Biochemist: This site on a DUF1636 domain-containing protein mixes positively charged arginines with nonpolar side chains and exposed backbone. How does a small helical binder accommodate all that chemistry?

The target is: MVGPPKSLHDLHRVEAQVRVTCRSCRASELWELDALITEVRNNGGNTDWAAARWAVKCPQRCAAPRVTLLAVPFGKQRARRQAHRNTLINLALQILRDAAQRSSDEAVGTVEVRLALHVLRPFVGEQRLLTEFWKTAIIEPRHPWTSCLVPYRAIKQRLIDRGAQAGEANRP

The starting 71-residue minibinder is: MSEEERMEAYFNLWMAAGGNEELANELLEILESDEFDERLAAVGEELKAQGMKKRWEIVKLMIEDVRSVLQ

A model of the two together, with the target as the first chain:
């Protein structure tokens, strides 16, 4: 399990887009991650998160622009939808399920799990369930493929009980 | 802030904090605070006292960027 994303490449793990905002004219644009990586490289820039801003131009082509780069985790999902709450909950649940099933695999990293738990927090209503998943999946993975599924299922059942997962047809 | 704006803010502050969850949560509280400048300065003094001047520079830049974009 690893720390926060350090480069633009690491943001693929959270299916991010990047919000590019000009500090001068306030023009703002959402960039697909691969397109932004290509732009930074074409401008000879460094794709490390702290450095990438210096290789990115104002969306309105200001003469001497300063831009900000803000990661928008799960941006592709939100960009496609009109803020459909259930889609975000389902994505977050899928991240937790994948972490619980893979247990020791870095394919689903700690940052994705942390964000998924953050998304789910207001809908679960009980911090203890989220803390138990975090402890089991991240801090003390023991028998990961079976032990992590118990707290995952508890979270899912809580969401169903509270009506947040109302649209789950054909429960697999 | 909407839940999506809060999630975006937290993620970027967490990256700036080098993965320090307590610091990221404190920065998020400061972002929503009526005492932004005072509380941010206190974080800066604490990080510098811990020998973390580079971390402070990154944190200050990011939280100011987040504030400017998500207001």
């Amino acid at each position: 399990m690893v720390g926060p994303p350090k480069s633009l490449h690491d943001l693929h793990r959270v299916e991010a887009q990047v919000r590019v905002t000009c500090r001068s004219c306030r023009a703002s644009e959402l960039w697909e991650l691969d397109a932004l990586i290509t732009e930074v490289r074409n401008n000879g820039g460094n794709t490390d998160w702290a450095a990438a801003r210096w290789a990115v131009k104002c969306p309105q082509r200001c003469a001497a622009p300063r831009v900000t780069l803000l990661a928008v985790p799960f941006g592709k999902q939100r960009a496609r939808r009109q803020a459909h709450r259930n889609t975000l909950i389902n994505l977050a649940l899928q991240i937790l399920r994948d972490a619980a099933q893979r247990s020791s695999d870095e394919a689903v990293g700690t940052v994705e799990v942390r964000l998924a738990l953050h998304v789910l927090r207001p809908f679960v209503g009980e911090q203890r369930l989220l803390t138990e998943f975090w402890k089991t999946a991240i801090i003390e993975p023991r028998h990961p493929w079976t032990s992590c599924l118990v707290p995952y299922r508890a979270i899912k059942q809580r969401l169903i009980d509270r009506g947040a997962q109302a649209g789950e047809a054909n429960r697999p | 802030m909407s839940e999506e704006e809060r999630m975006e803010a937290y993620f970027n502050l967490w990256m700036a904090a080098g993965g320090n969850e307590e610091l990221a949560n404190e920065l998020l509280e400061i972002l929503e605070s009526d005492e932004f400048d005072e509380r941010l300065a206190a974080v800066g003094e604490e990080l510098k006292a811990q020998g973390m001047k580079k971390r402070w520079e990154i944190v200050k830049l990011m939280i100011e960027d987040v504030r400017s974009v998500l207001q």

Structural biologist: Every structure and change in binding I describe is predicted, not measured. From binder helix 1, Phe11, Trp14 and Met15 gather around target Pro5, while Glu8 pairs with target Arg19. From helix 4, Leu61 lies against target Arg53, Met62 touches target Trp49, and Asp65 pairs with target Arg23 and Arg53.

Biochemist: The first candidate changes the binder by Glu5→Asp + Met62→Glu. How does it fare?

Structural biologist: It ranks far better than the start and becomes the running best, so both substitutions carry forward. Glu5 has no stable partner, whereas the shorter Asp5 forms a salt bridge with target Arg78. Glu62 replaces methionine's packing against target Trp49 with a hydrogen bond and also pairs with target Arg53. Elsewhere, binder Glu4 gains a backbone hydrogen bond and Glu8 a salt bridge to target Arg78, while Asp65 reaches target Arg66. Better charge matching is a likely reason, though this comparison cannot divide the credit.

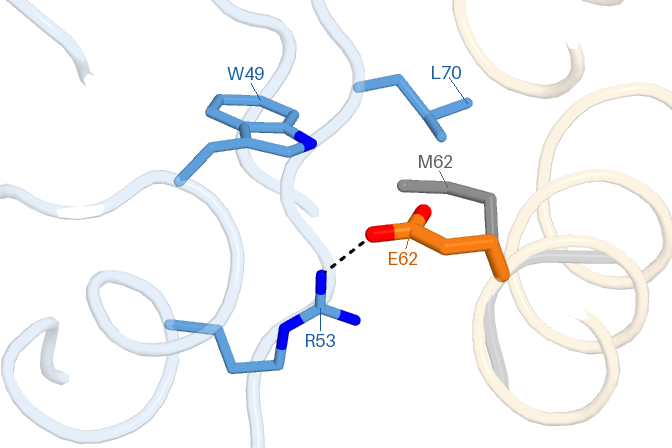
Met62→Glu with target Trp49, Arg53 and Leu70, showing the old side chain in gray, the new one in orange and target residues in blue. These views use one predicted model apiece and draw its polar contacts as dashes; the text follows the consensus of the predictions, so the two can differ.

Biochemist: What about Phe11→Val in helix 1?

Structural biologist: That is a large predicted loss. The phenyl ring nestles among target Pro5, Leu11, Val14, Ala71 and Pro73, of which valine reaches only Pro73. It probably leaves this hydrophobic pocket underfilled, and a new contact between binder Met7 and target Phe74 does not compensate.

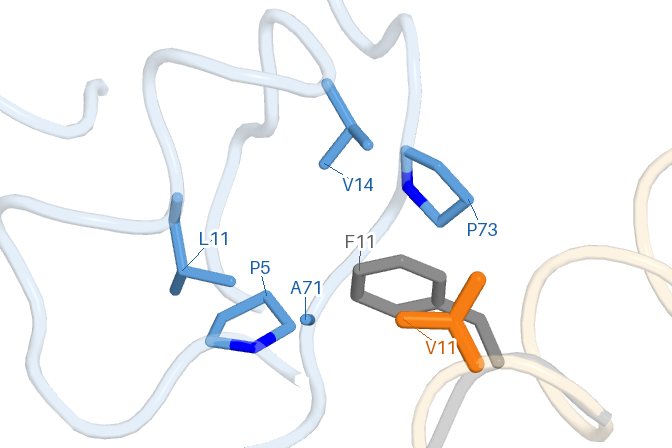
Phe11→Val with target Pro5, Leu11, Val14, Ala71 and Pro73.

Biochemist: And Asn12→Arg, next door?

Structural biologist: It scores far below the running best. Asn12 sits against target Leu70 and Ala71 and hydrogen-bonds to the latter's backbone. The variant cannot be placed reliably, so I can only infer that a long, positive side chain fails to reproduce that close fit.

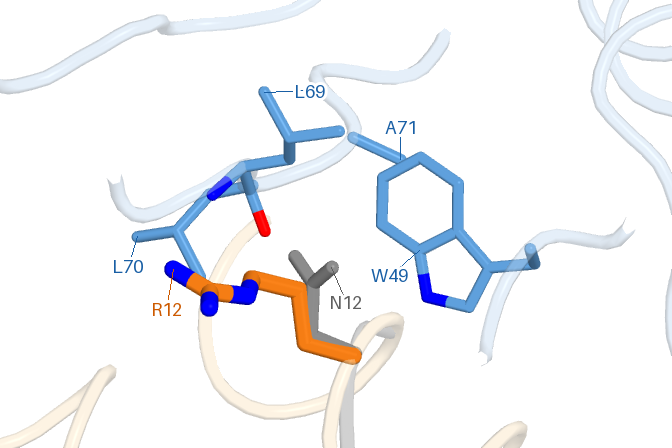
Asn12→Arg, laid onto the earlier design's pose, with target Trp49, Leu69, Leu70 and Ala71.

Biochemist: What does Met7→Glu do in the same helix?

Structural biologist: The ranking is essentially unchanged, and Met7 stays. Methionine has no lasting target contact, and glutamate only grazes target Arg81. Binder Ser68 gains a backbone hydrogen bond to target Arg26, without evident benefit. Merely putting an acid near an arginine seems insufficient.

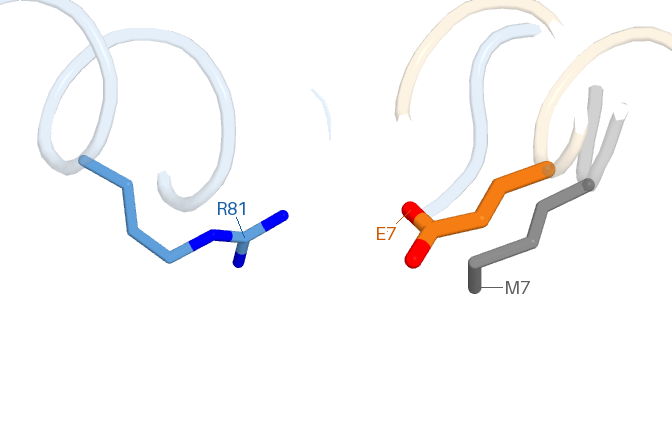
Met7→Glu with target Arg81.

Biochemist: On helix 4, how does Asp65→Leu compare?

Structural biologist: It is predicted to destabilize the complex greatly. Leucine keeps the contact with target Thr68 and adds target Leu70, but forfeits the salt bridges to target Arg23, Arg53 and Arg66. Binder Leu61 and Glu62 lose contacts too. Extra nonpolar packing appears a poor exchange for a charge amid arginines.

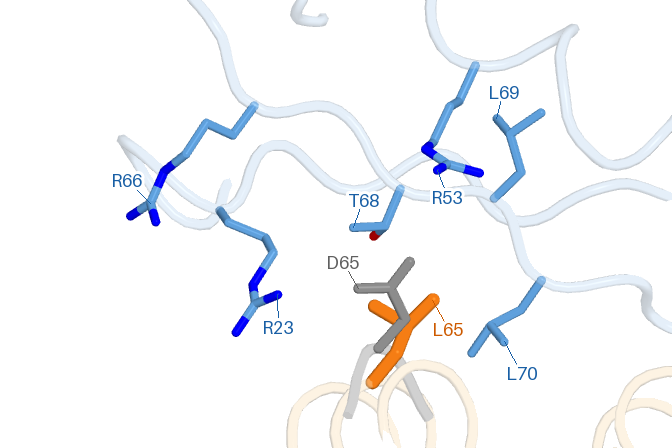
Asp65→Leu with target Arg23, Arg53, Arg66, Thr68 and Leu70.

Biochemist: And Leu70→Ser, near the binder's C-terminus?

Structural biologist: It scores about level with the running best and is not kept. The binder's Leu70 touches the target's Leu70, while serine finds no steady partner. Other contacts shift: binder Glu8 loses target Arg19, for example, and Glu4 gains target Arg81. These changes may cancel, or the leucine may simply contribute little.

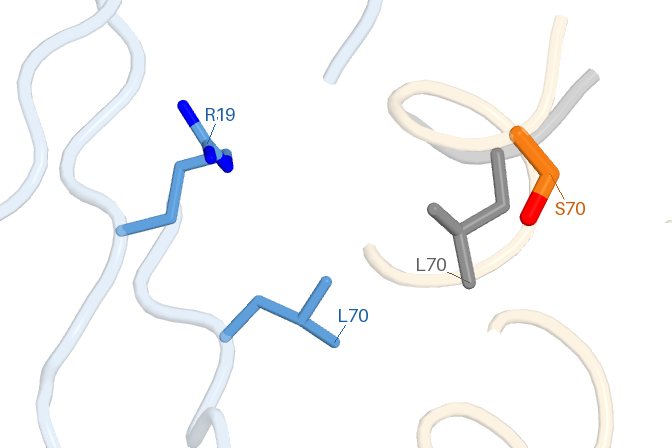
Binder Leu70→Ser with target Arg19 and Leu70.

Biochemist: Back in helix 1, what happens with Asn12→His?

Structural biologist: It ranks far worse. There is no trustworthy model of its contacts. Histidine can form hydrogen bonds, but its ring may not fit where asparagine's amide meets the backbone of target Ala71.

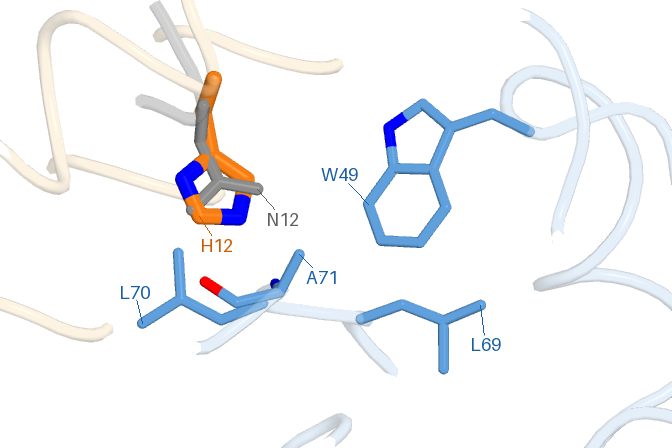
Asn12→His with target Trp49, Leu69, Leu70 and Ala71.

Biochemist: And Asn12→Gln?

Structural biologist: That is computed to be strongly unfavorable, and its placement is also uncertain. Glutamine offers the same amide on a side chain one methylene longer, which suggests that the distance to the target backbone matters as well as the chemical group.

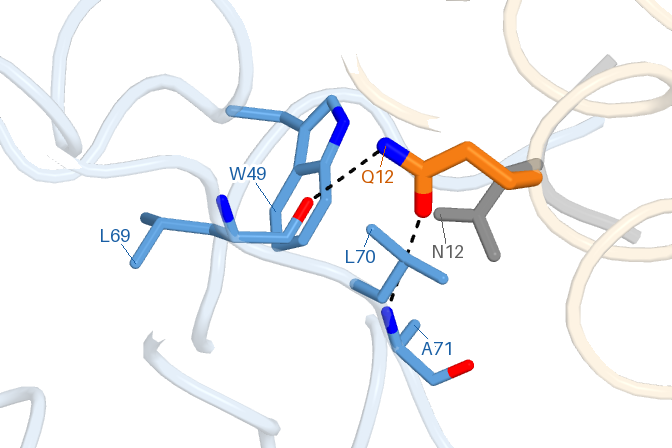
Asn12→Gln with target Trp49, Leu69, Leu70 and Ala71.

Biochemist: How does Asp5→Glu, restoring the starting residue, come out?

Structural biologist: It ranks worse, so Asp5 stays. The salt bridge to target Arg78 disappears, along with binder Glu4's backbone hydrogen bond to that arginine. This isolates a contribution from Asp5 in the first candidate. Since the charge is identical, the shorter side chain probably positions its carboxylate better.

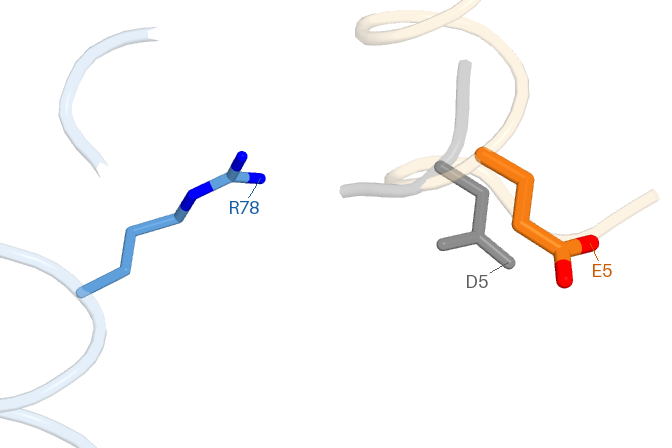
Asp5→Glu with target Arg78.

Biochemist: What about Glu4→Asp + Phe11→Trp, both in helix 1?

Structural biologist: Together they give a large predicted loss. Asp4 keeps the backbone hydrogen bond to target Arg78 and adds a salt bridge to target Arg81. Trp11 gains target Met1 but loses target Leu11 and Ala71, and on helix 4, Glu62's hydrogen bond to target Trp49 goes. The indole may be too bulky to sit as phenylalanine does, but neither substitution can be blamed separately.

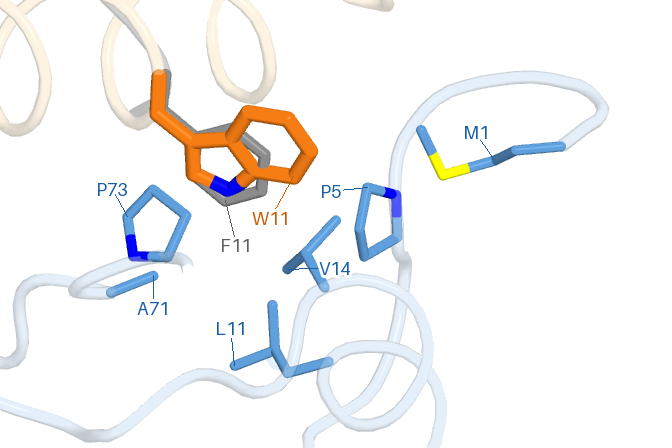
Phe11→Trp with target Met1, Pro5, Leu11, Val14, Ala71 and Pro73.

Biochemist: And Met15→Trp, farther along that helix?

Structural biologist: It scores far below the running best. Methionine lies against target Pro5 and Trp49, where its slim, flexible chain can adapt. A rigid indole might crowd them, although the variant yields no dependable pose to confirm that.

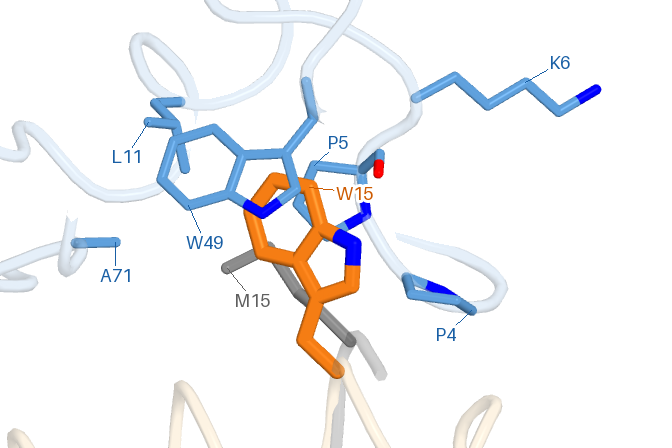
Met15→Trp with target Pro4, Pro5, Leu11 and Trp49.

Biochemist: What is the prediction for Asp65→His in helix 4?

Structural biologist: It is strongly unfavorable, with the binding arrangement left unresolved. Histidine is mostly neutral, so, like leucine, it removes the negative charge facing target Arg23, Arg53 and Arg66. That shared loss plausibly explains both results.

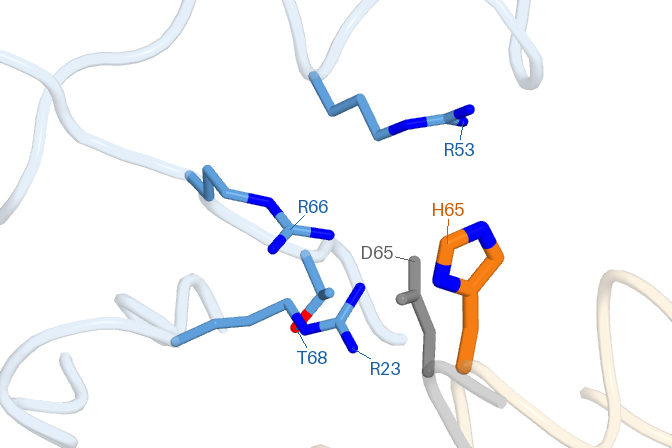
Asp65→His with target Arg23, Arg53, Arg66 and Thr68.

Biochemist: How does Glu8→Tyr + Ser68→Thr fare, spanning helices 1 and 4?

Structural biologist: The candidate ranks worse. Tyr8 rests against target Val72 and Pro73 and hydrogen-bonds to target Arg78, but glutamate's salt bridges to target Arg19 and Arg78 are gone. Binder Asp5 also loses its salt bridge, and Phe11 slips off target Val14. Thr68 retains serine's hydrogen bond to target Arg23. The contacts point toward position 8, though the pair cannot establish that.

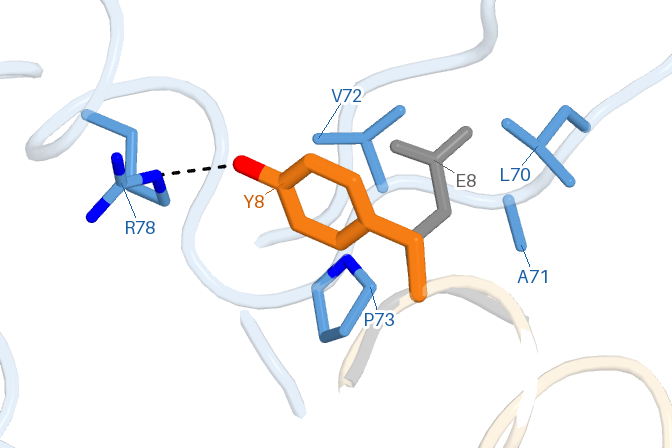
Glu8→Tyr, with the old binder laid onto the new pose, beside target Val72, Pro73 and Arg78.

Biochemist: And Leu61→Glu in helix 4?

Structural biologist: It is predicted to stabilize the complex and carries forward as the running best. Leucine only leans on target Arg53, whereas glutamate forms salt bridges with target Arg23 and Arg53. The network rearranges: binder Glu62 and Asp65 give up target Arg53, and Glu62 loses its hydrogen bond to target Trp49. Meanwhile, binder Glu4 pairs with target Arg81, and Ser68 gains a backbone hydrogen bond to target Arg26. Position 61 seems well placed to present an acid to this arginine cluster.

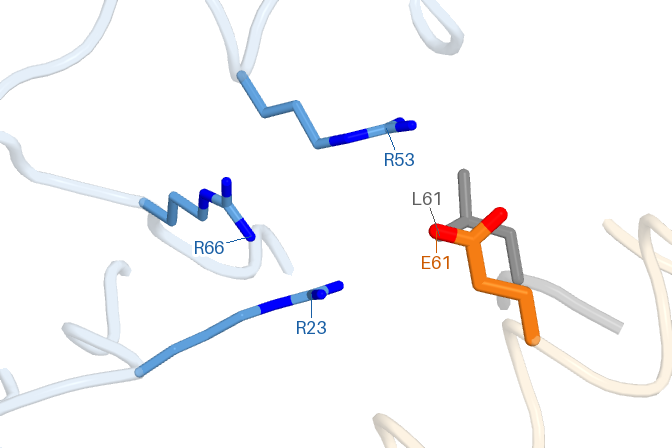
Leu61→Glu with target Arg23, Arg53 and Arg66.

Biochemist: On that background, what does Trp14→Ile do in helix 1?

Structural biologist: It ranks far worse. Tryptophan spreads across Met1, Gly3, Pro4 and Pro5 of the target's N-terminal loop, while isoleucine merely brushes Pro4. Prolines stack well on aromatic faces, and a smaller, branched side chain presumably cannot supply that surface.

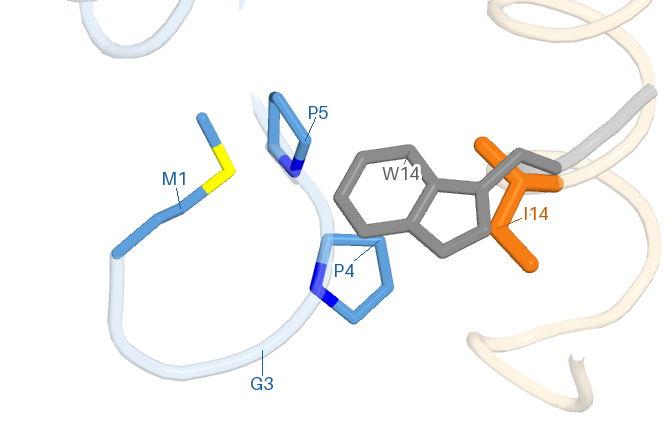
Trp14→Ile with target Met1, Gly3, Pro4 and Pro5.

Biochemist: What about Asn12→Ser?

Structural biologist: It brings a large predicted loss, with no reliable structure to inspect. Serine may be too short to reach the backbone of target Ala71. Taken with arginine, histidine and glutamine, it suggests that this position needs asparagine's particular length and hydrogen-bonding geometry.

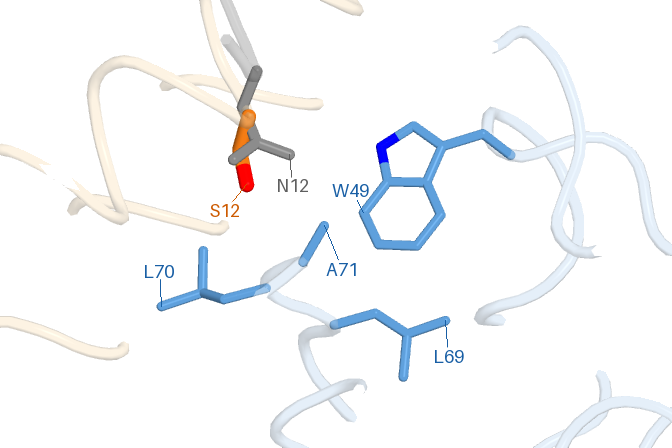
Asn12→Ser with target Trp49, Leu69, Leu70 and Ala71.

Biochemist: And Val69→Gln + Leu70→Tyr in helix 4?

Structural biologist: That scores below the running best. Val69 fits against Thr21, Thr68 and Leu70 on the target's strands. Gln69 hydrogen-bonds to target Thr21 and touches target Arg19 and Leu70, but leaves target Thr68. Tyr70 hardly reaches the target's Leu70. Compact nonpolar packing may suit this surface better, though the individual effects are unresolved.

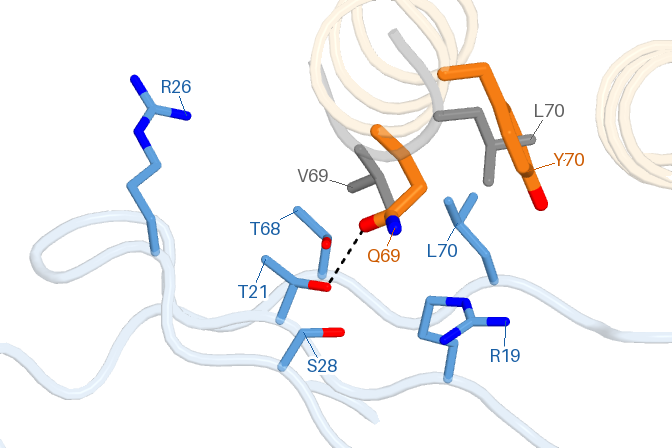
Binder Val69→Gln + Leu70→Tyr with target Arg19, Thr21, Thr68 and Leu70.

Biochemist: Which design ranks best overall?

Structural biologist: The one carrying Glu5→Asp + Leu61→Glu + Met62→Glu. It ranks far better than the start, and its interface is predicted with confidence.

Its sequence is: MSEEDRMEAYFNLWMAAGGNEELANELLEILESDEFDERLAAVGEELKAQGMKKRWEIVKEEIEDVRSVLQ

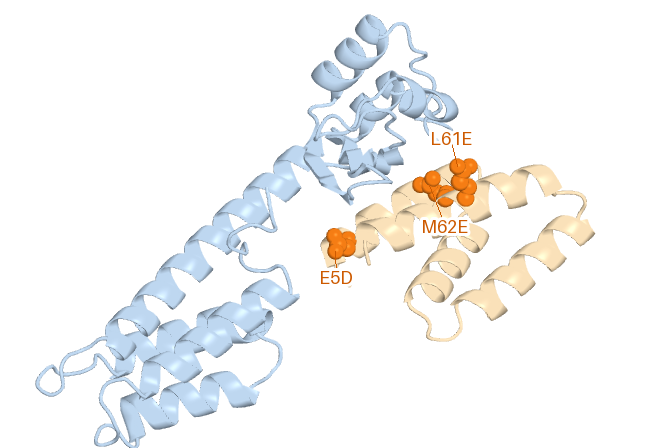
The whole final complex, with the target in pale blue, the binder in pale orange and side chains that differ from the start as orange spheres.

Biochemist: So what does this target want from a binder?

Structural biologist: The predictions favor a closely fitted nonpolar center flanked by well-placed acids. On binder helix 1, that means phenylalanine at 11 for the hydrophobic pocket, tryptophan at 14 for the proline-containing loop, flexible methionine at 15, and asparagine at 12 for the backbone of target Ala71. Binder Glu4, Asp5 and Glu8 engage target Arg78 and nearby arginines, with the shorter acid preferred at 5.

On helix 4, they favor Glu61 and Asp65 facing the cluster around target Arg23 and Arg53, and probably a compact valine at 69. Binder Glu62 is retained but ends without a steady contact, and positions 7 and 70 tolerate the substitutions tried. The predictions argue against replacing Asn12, shrinking the aromatics, enlarging Met15 or removing Asp65's charge and, less certainly, against enlarging Phe11 or removing Glu8's charge.